# A nanobody against Phocaeicola plebeius XerD

Target, tyrosine recombinase XerD (possibly a single domain): MKYVSFKLWTTEKYLYKDGYAIWLVVRKEGKRKAFSVGLYAYPHQWDENTELFVTDKRVSGLHPDRKHLNEWLTQKKAEIIRIMSKFEDEKIDWTINQFEDVFFNYSKKGES

Starting nanobody: EVQLVESGGGLVQAGGSLRLSCVASGITIRFLDMAWYRQPPGNERDWVATIGNGYIEYADSVKGRFTVSRDNAKNTLYLQMNSLEPEDTATYYCWDEDHEIWGQGTLVTVSS

This is the structural model for those sequences.
Amino acid sequence: MKYVSFKLWTTEKYLYKDGYAIWLVVRKEGKRKAFSVGLYAYPHQWDENTELFVTDKRVSGLHPDRKHLNEWLTQKKAEIIRIMSKFEDEKIDWTINQFEDVFFNYSKKGES
Amino acid sequence: EVQLVESGGGLVQAGGSLRLSCVASGITIRFLDMAWYRQPPGNERDWVATIGNGYIEYADSVKGRFTVSRDNAKNTLYLQMNSLEPEDTATYYCWDEDHEIWGQGTLVTVSS
């Protein structure tokens, strides 16, 4: 994904009980914004290259929900790709705030 | 301890070239979002270029003249600066966007 990454933020200041927070990072034209996605990992549980939880059984201490979380991440990556493809196809000079609105606004389904 | 150390700055005549280096220690830069910023004398720090995993972007003022790159084996970020102008005079800073760490800076002076 060109403009978007899922990043594990391993600063000592923000260690939570389930590890460090994973951030959704959006970048464009020297601007950057990071959003919490409510996911946490220790460094050995997260693969920086694939931006997914480690599933190799040879690794000790794997995240217990890694398979379900990887399915969620894969779905979110596909949604991001669709949003970016729409911006490109429609020749939209999008902003990070417009991306934020589109990506996070899907919770307005009216189901309650 | 994580450190970023810039080098390669100096005095150069207009039209000349310089290559800046930013050597990282205590962290591997291979998949990080990293950037170059510059601070002209008496001015605010301006974004120059960003490099990430599969992503490179330049400020309009340097596009076509500057090239950001990294050497993963040397854990080093580079900024190749060509066709230098007096307006490029600034202290250049290396920035780790993922961990929010600045280098100490290296001074570039472009004389006419």
């Amino acid at each position: 994904m060109k403009y978007v990454s899922f990043k594990l933020w391993t600063t000592e200041k923000y260690l939570y009980k389930d590890g460090y927070a994973i951030w959704l990072v959006v970048r464009k034209e020297g601007k950057r914004k990071a959003f919490s996605v409510g996911l946490y990992a220790y460094p050995h549980q997260w693969d920086e290259n694939t931006e997914l939880f480690v599933t190799d059984k040879r690794v000790s201490g794997l995240h217990p929900d890694r398979k379900h979380l990887n399915e969620w991440l894969t779905q979110k990556k596909a949604e991001i790709i669709r949003i970016m493809s729409k911006f490109e196809d429609e020749k939209i000079d999008w902003t990070i705030n417009q991306f934020e609105d589109v990506f996070f606004n899907y919770s307005k389904k009216g189901e309650s | 301890e994580v450190q970023l150390v810039e080098s390669g700055g100096g005095l150069v005549q207009a039209g000349g070239s310089l290559r800046l280096s930013c050597v990282a220690s205590g962290i591997t830069i291979r998949f990080l979002d990293m950037a170059w910023y510059r601070q002209p004398p008496g001015n605010e720090r301006d974004w120059v270029a960003t490099i990430g995993n599969g992503y490179i972007e330049y400020a309009d003022s340097v596009k076509g003249r500057f090239t950001v790159s990294r050497d993963n084996a040397k854990n080093t970020l580079y900024l190749q600066m060509n066709s230098l102008e007096p307006e490029d005079t600034a202290t250049y800073y290396c920035w780790d966007e993922d961990h929010e760490i600045w280098g100490q800076g290296t001074l570039v002076t472009v004389s006419s």

The target site combines basic strand residues, including Lys7, Arg27 and Arg32, with loops bearing Trp9, Glu29, Gly30, Glu48, Asn49 and Glu51. All structures and binding outcomes here are computed, not measured. Numbering is sequential along each chain, with no antibody scheme. Each mutant is made from the incumbent, the best nanobody so far.

## Mutant 1

Claim: p.Asp98Tyr binds better than the starting design. Agree or disagree?

Result: Disagree; it is predicted to bind worse. In CDR3, Asp98 forms salt bridges with target Lys7 and Arg32. The mutant cannot be placed reliably, plausibly because tyrosine adds bulk and removes the complementary charge.

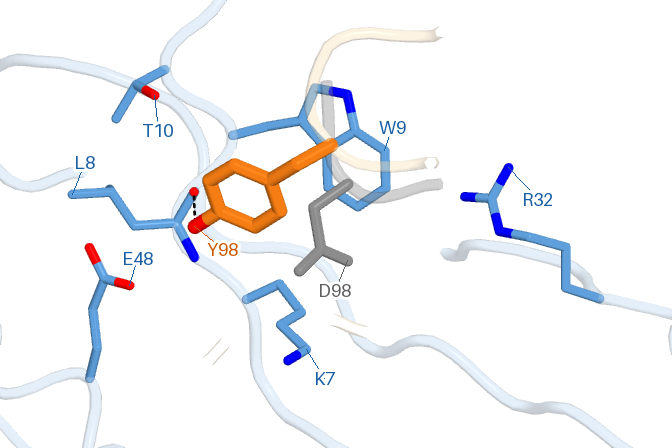
p.Asp98Tyr near target Lys7 and Arg32, with the old side chain gray, the new one orange and target residues blue. These views use one predicted model apiece and draw its polar contacts as dashes; the text goes by what most predictions agree on, which may be fewer bonds.

## Mutant 2

Can p.Asn53Ile/p.Tyr55Asn/p.Asp98Gln be regarded as beneficial?

Result: No, it is predicted to be detrimental. In CDR2, Asn53 only grazes the target, but Tyr55 rests against target Lys2, Tyr3 and Arg27. Losing that ring or Asp98's charge could explain the uncertain binding geometry.

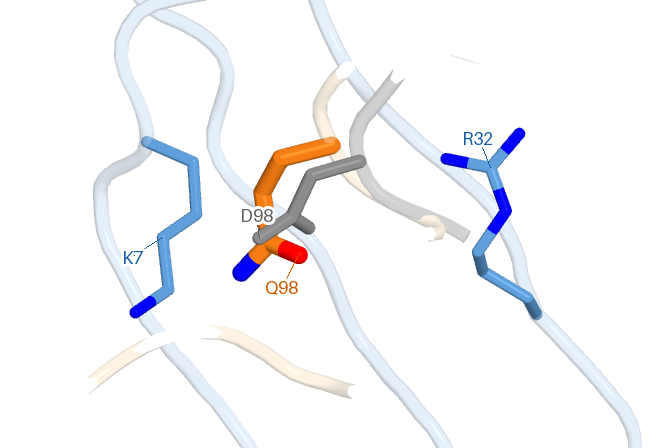
p.Asp98Gln with target Lys7 and Arg32.

## Mutant 3

Characterise the effect of p.Tyr55Ile/p.Glu57Lys/p.Glu97Phe on binding.

Result: Unfavourable; predicted binding suffers. CDR2's Glu57 hydrogen-bonds to the backbone of target Glu29 despite their like charges, and CDR3's Glu97 pairs with target Arg32. Lysine might relieve that repulsion, but with Tyr55's ring and Glu97's charge also gone, no dependable complex emerges.

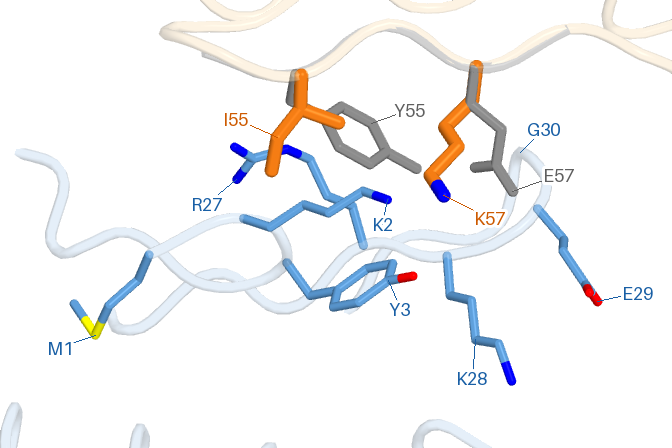
p.Glu57Lys and p.Tyr55Ile, overlaid on the incumbent's pose, near target Tyr3, Arg27 and Glu29.

## Mutant 4

Imagine the incumbent with p.Asp33Thr/p.Glu97Leu. How would its affinity compare?

Result: Predicted affinity is lower. CDR1's Asp33 forms salt bridges with target Lys7 and Arg27. Neutralising it together with Glu97 probably leaves the basic strands poorly matched, and the mutant's placement is unresolved.

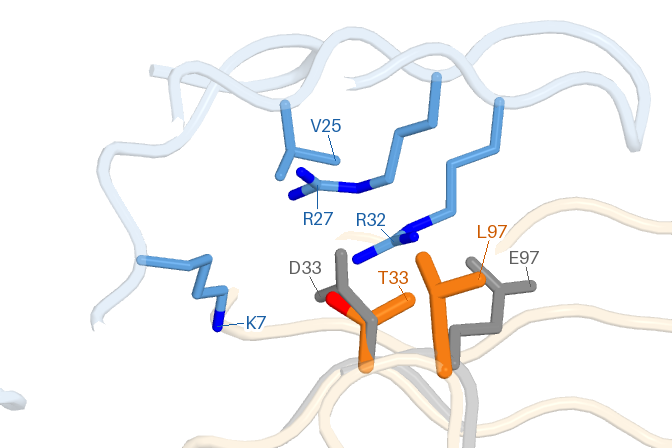
p.Asp33Thr and p.Glu97Leu, overlaid on the incumbent's pose, near target Lys7, Arg27 and Arg32.

## Mutant 5

Claim: p.Phe31Thr/p.Asn53Thr/p.Glu97Asp improves on the incumbent. Agree or disagree?

Result: Disagree; modelled binding is worse. CDR1's Phe31 lies against target Glu48 and Asn49, a surface threonine would cover less well. Asp97 keeps its charge but has less reach. Either might matter, though no trustworthy pose is available to tell.

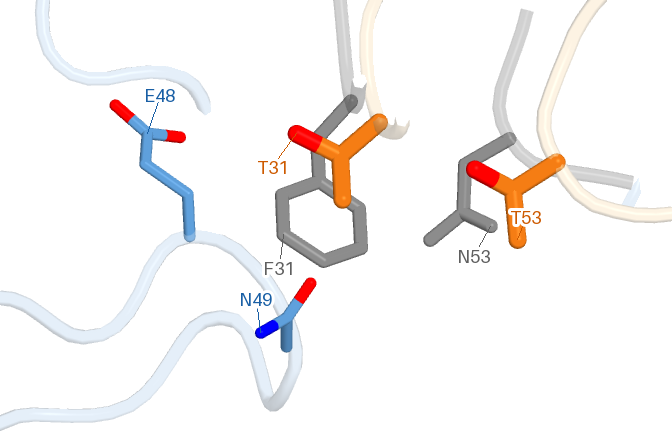
p.Phe31Thr and p.Asn53Thr with target Glu48 and Asn49.

## Mutant 6

Is p.Asp33Asn/p.Tyr55Phe/p.Glu100Ser beneficial for engaging the target?

Result: No, it is computed to be detrimental. Phe55 retains the ring and CDR3's Glu100 only brushes target Trp9, so Asp33's lost charge is a reasonable, unproven suspect. The mutant docks inconclusively.

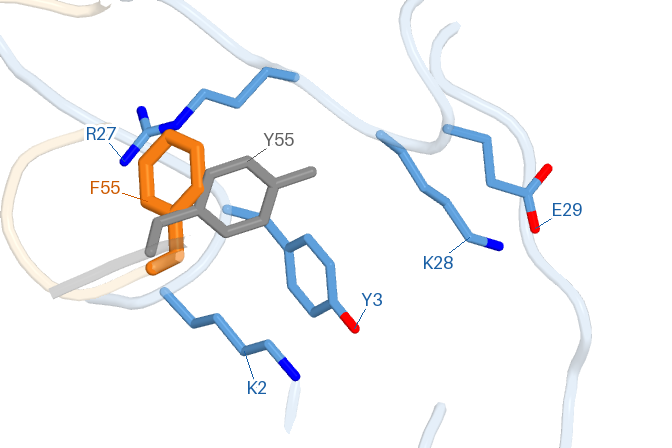
p.Tyr55Phe, overlaid on the incumbent's pose, near target Lys2, Tyr3 and Arg27.

## Mutant 7

What effect does p.Glu100Asp have on binding?

Result: Neutral; predicted binding is about the same. The shorter acid gives up a marginal contact with target Trp9, suggesting a peripheral position. Elsewhere, target Arg32 loses its salt bridge to binder Asp98 but gains packing from binder Trp95.

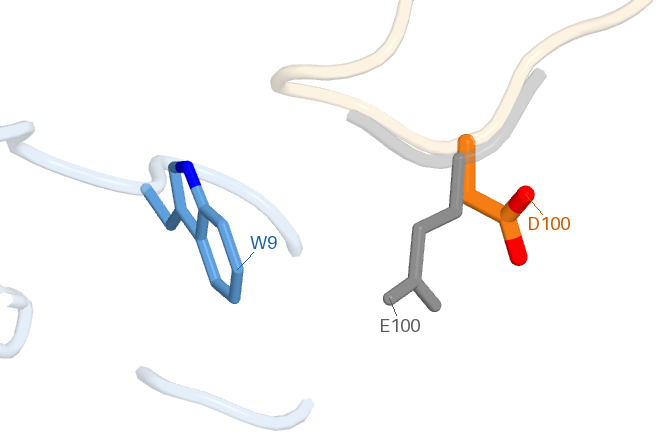
p.Glu100Asp with target Trp9.

## Mutant 8

How would affinity compare with p.Tyr55Lys/p.Glu97Arg/p.Asp98Asn?

Result: Lower affinity is expected. The mutations remove the acids facing target Lys7 and Arg32 and add positive charge beside an already basic surface. Repulsion may be why no convincing arrangement is found.

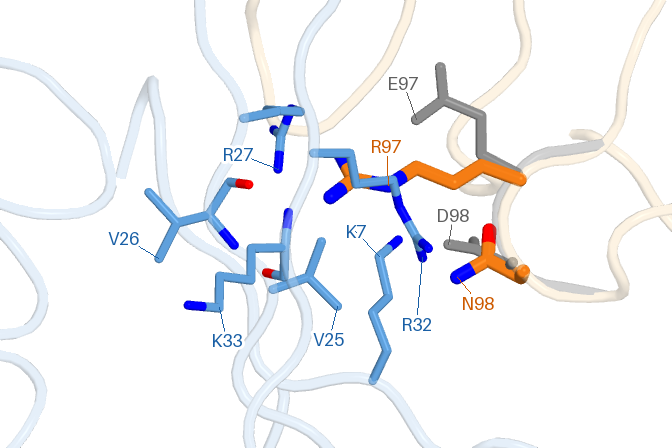
p.Asp98Asn and p.Glu97Arg, overlaid on the incumbent's pose, near target Lys7, Arg27 and Arg32.

## Mutant 9

Claim: p.Asn53His/p.Asp98Gln is a better binder. Agree or disagree?

Result: Disagree; it is predicted to bind worse, with its position on the target uncertain. Glutamine can hydrogen-bond but cannot reproduce Asp98's salt bridges. That fits the earlier substitutions here, although His53 may contribute.

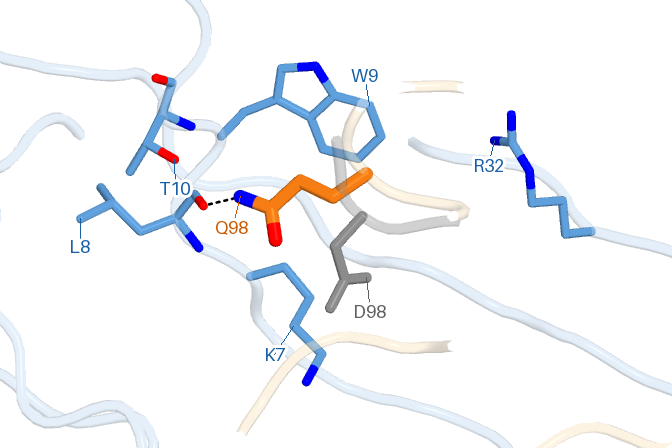
p.Asp98Gln near target Lys7, Trp9 and Arg32.

## Mutant 10

Can p.Leu32Gln be regarded as beneficial?

Result: Yes, it is predicted to be beneficial. CDR1's Leu32 hardly reaches target Lys7, whereas glutamine hydrogen-bonds to the backbone of target Leu8. The nanobody shifts, bringing its Thr28 against target Thr10 and its Arg30 against target Glu48, while Phe31 loses its backbone bond to target Lys7. The gain may reflect this whole rearrangement. The mutant becomes the incumbent.

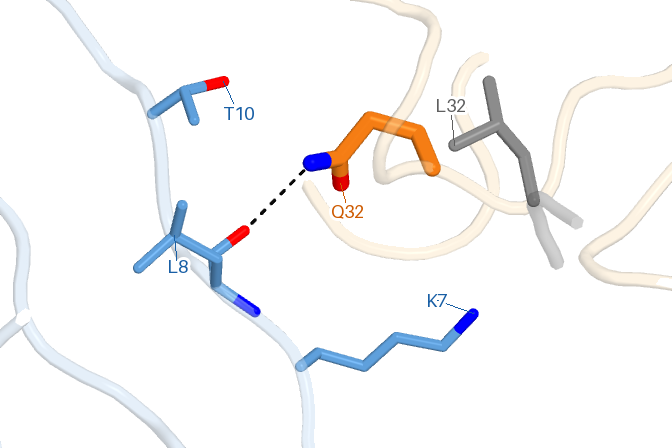
p.Leu32Gln with target Lys7, Leu8 and Thr10.

## Mutant 11

Characterise the effect of p.His99Phe.

Result: Neutral; modelled binding is essentially unaltered. Either ring at this CDR3 position sits against target Trp9 and Thr11, suggesting that histidine's polarity adds little. Binder Phe31 regains its backbone bond as Gln32 loses its hydrogen bond. His99 stays.

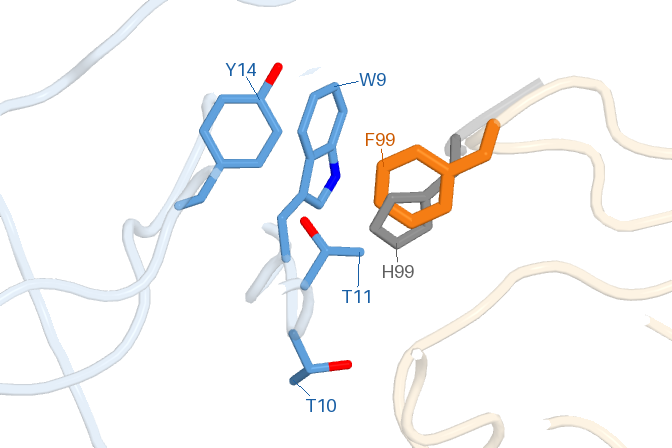
p.His99Phe near target Trp9 and Thr11.

## Mutant 12

Imagine the incumbent with p.Gln32Leu/p.Asn53Ser/p.Gly54Asn. How would its affinity compare?

Result: Predicted affinity is much higher. Gly54 has no lasting contact, but Asn54 hydrogen-bonds to target Glu51 and the backbone of target Glu48 and Asn49. An amide, both donor and acceptor, suits this polar loop. Ser53 still rests on target Glu48, and restoring Leu32 sacrifices the bond to target Leu8. Binder Asp33 and Glu97 gain salt bridges to target Arg32. Asn54 is a plausible driver, though not isolated. All three mutations carry forward.

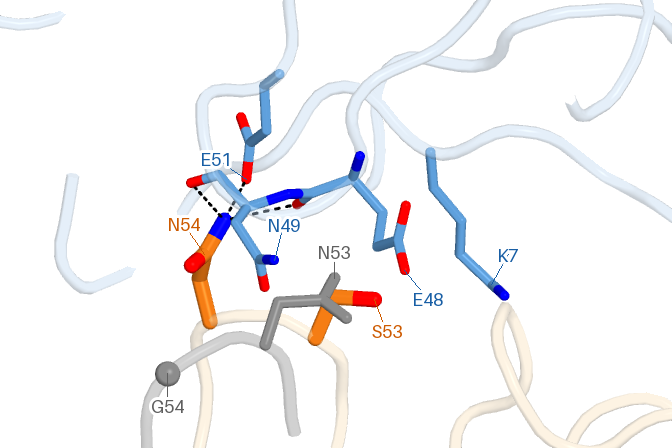
p.Asn53Ser and p.Gly54Asn near target Glu48, Asn49 and Glu51.

## Mutant 13

Claim: p.Arg30Ile/p.Ser53Tyr/p.Asn54Leu improves on the incumbent. Agree or disagree?

Result: Disagree; it is predicted to bind far worse. CDR1's Arg30 forms a salt bridge with target Glu48 and bonds to the backbone of target Trp46. Hydrophobic replacements cannot supply these interactions or Asn54's, and Tyr53 may crowd the loop. No credible complex results.

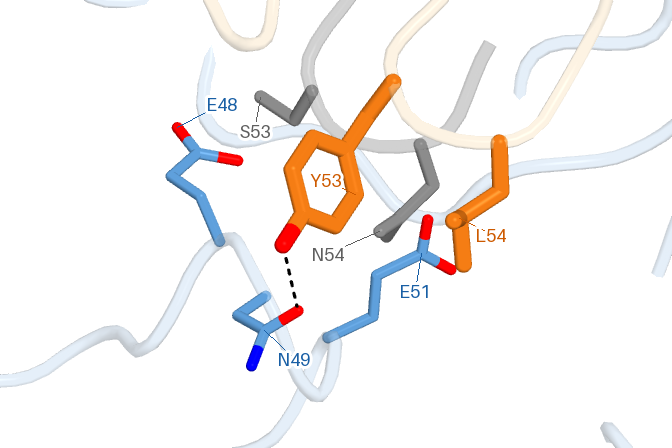
p.Asn54Leu and p.Ser53Tyr with target Glu48, Asn49 and Glu51.

## Mutant 14

Is p.Ser53Asn/p.Glu97Tyr beneficial for engaging the target?

Result: Yes, predicted binding improves. The restored Asn53 hydrogen-bonds to the backbone of target Glu48. Tyr97 gives up salt bridges to target Arg27 and Arg32, but lies along target Gly30 and Arg32, hydrogen-bonding to the former's backbone and, through its own backbone, to the latter. The pose moves: framework Tyr37 also bonds to target Gly30, while binder Arg30 leaves target Glu48. Close fit may compensate for lost charge, though neither mutation is tested alone. Both carry forward.

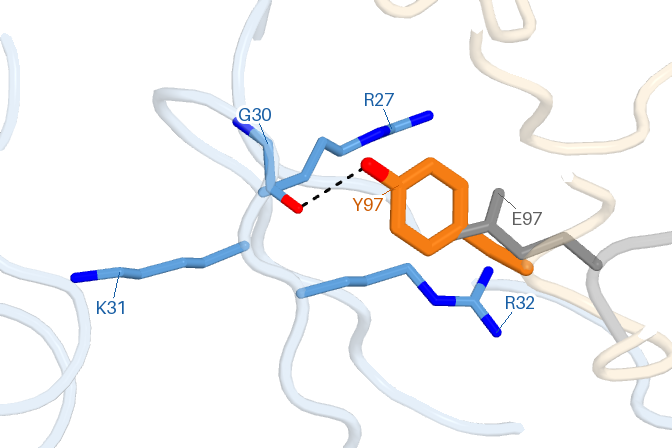
p.Glu97Tyr near target Arg27, Gly30 and Arg32.

## Mutant 15

What effect does p.Tyr55Trp/p.Tyr97Val/p.His99Leu have on binding?

Result: Strongly unfavourable in the prediction. Trp55 keeps target Arg27 and bonds to target Ser5, but loses target Lys2 and Tyr3. Val97 still touches target Arg32 without tyrosine's hydrogen bonds or reach to target Gly30. Leu99 preserves contact with target Thr11, so the tyrosine replacements seem likelier causes. Binder Asp33 also loses its salt bridge to target Arg27.

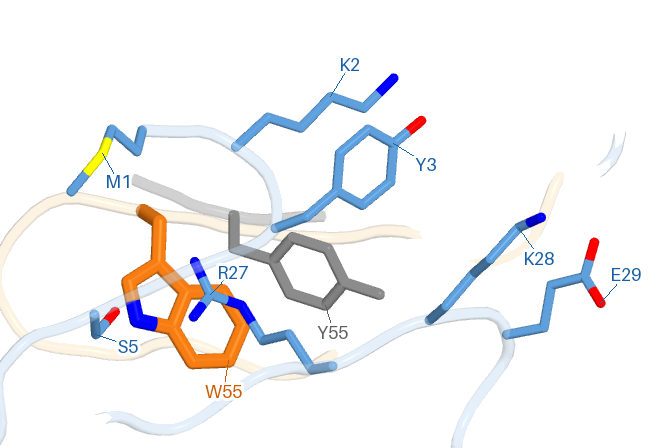
p.Tyr55Trp near target Lys2, Tyr3, Ser5 and Arg27.

## Mutant 16

How would affinity compare with p.Glu57Ser alone?

Result: Much lower affinity is predicted. Glu57 lies against target Lys28 and Glu29 and bonds to the latter's backbone. Serine scarcely reaches Glu29, and binder Tyr97 loses its backbone bond to target Arg32. Glutamate's reach and hydrogen bonding apparently outweigh the like-charge repulsion.

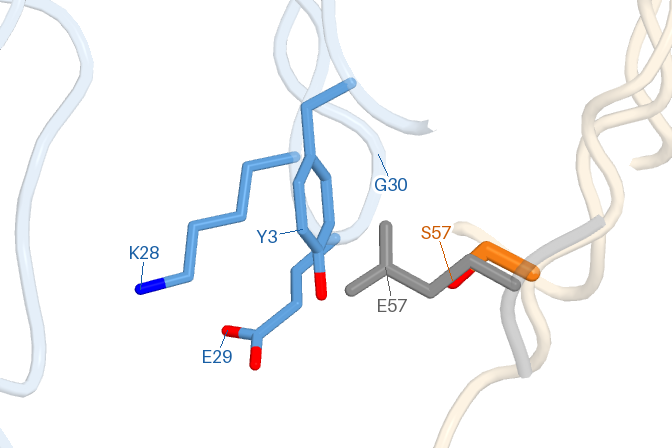
p.Glu57Ser near target Lys28 and Glu29.

## Mutant 17

Claim: p.Arg30His/p.Tyr97Arg/p.Asp98Thr is a better binder. Agree or disagree?

Result: Disagree; computed binding is far worse, with no well-defined pose. Binder Arg30 now only skims target Asn49. The likelier problems are putting arginine beside target Arg32 and removing Asp98's charge.

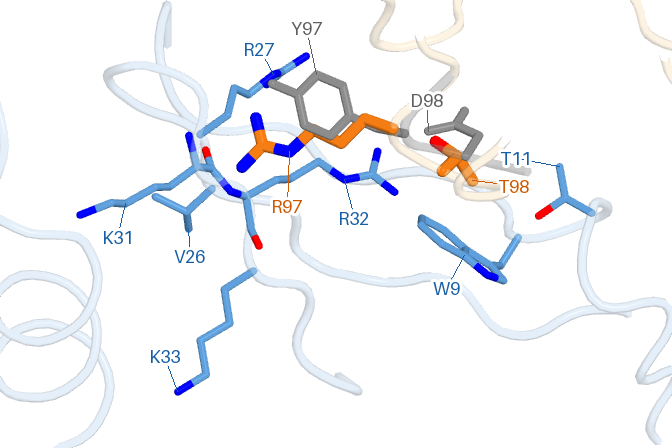
p.Asp98Thr and p.Tyr97Arg, overlaid on the incumbent's pose, near target Arg27, Lys31 and Arg32.

## What does this target want?

The best design is mutant 14: EVQLVESGGGLVQAGGSLRLSCVASGITIRFLDMAWYRQPPGNERDWVATIGNNYIEYADSVKGRFTVSRDNAKNTLYLQMNSLEPEDTATYYCWDYDHEIWGQGTLVTVSS

It differs from the start by p.Gly54Asn/p.Glu97Tyr and is predicted to bind far better, with moderate confidence in the interface.

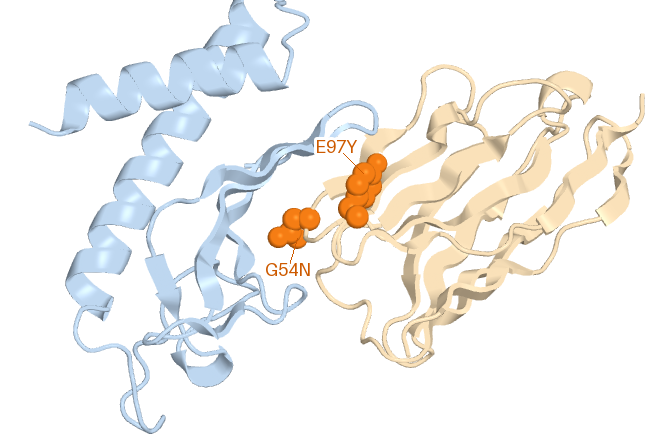
The final complex, with the target pale blue, the nanobody pale orange and side chains differing from the start as orange spheres.

The predictions favour acids at binder positions 33 and 98, facing target Lys7, Arg27 and Arg32. They favour Glu57 and Tyr97 along the target's Lys28–Arg32 turn, supported by framework Tyr37 and Trp47. Aromatic Phe31 covers target Glu48 and Asn49, and Tyr55 covers target Lys2, Tyr3 and Arg27. Small polar residues appear to suit positions 53 and 54, although Asn54 is not among the final model's main contacts. Positions 99 and 100 tolerate the conservative single changes tried.

The predictions argue against shortening Glu57 to serine or replacing Asp98 with a neutral residue. With less certainty, since the mutations come in groups, they also disfavour neutralising Asp33, replacing Tyr55, adding positive charge near the basic strands and setting hydrophobic side chains against the target's Glu48–Glu51 loop in place of polar ones.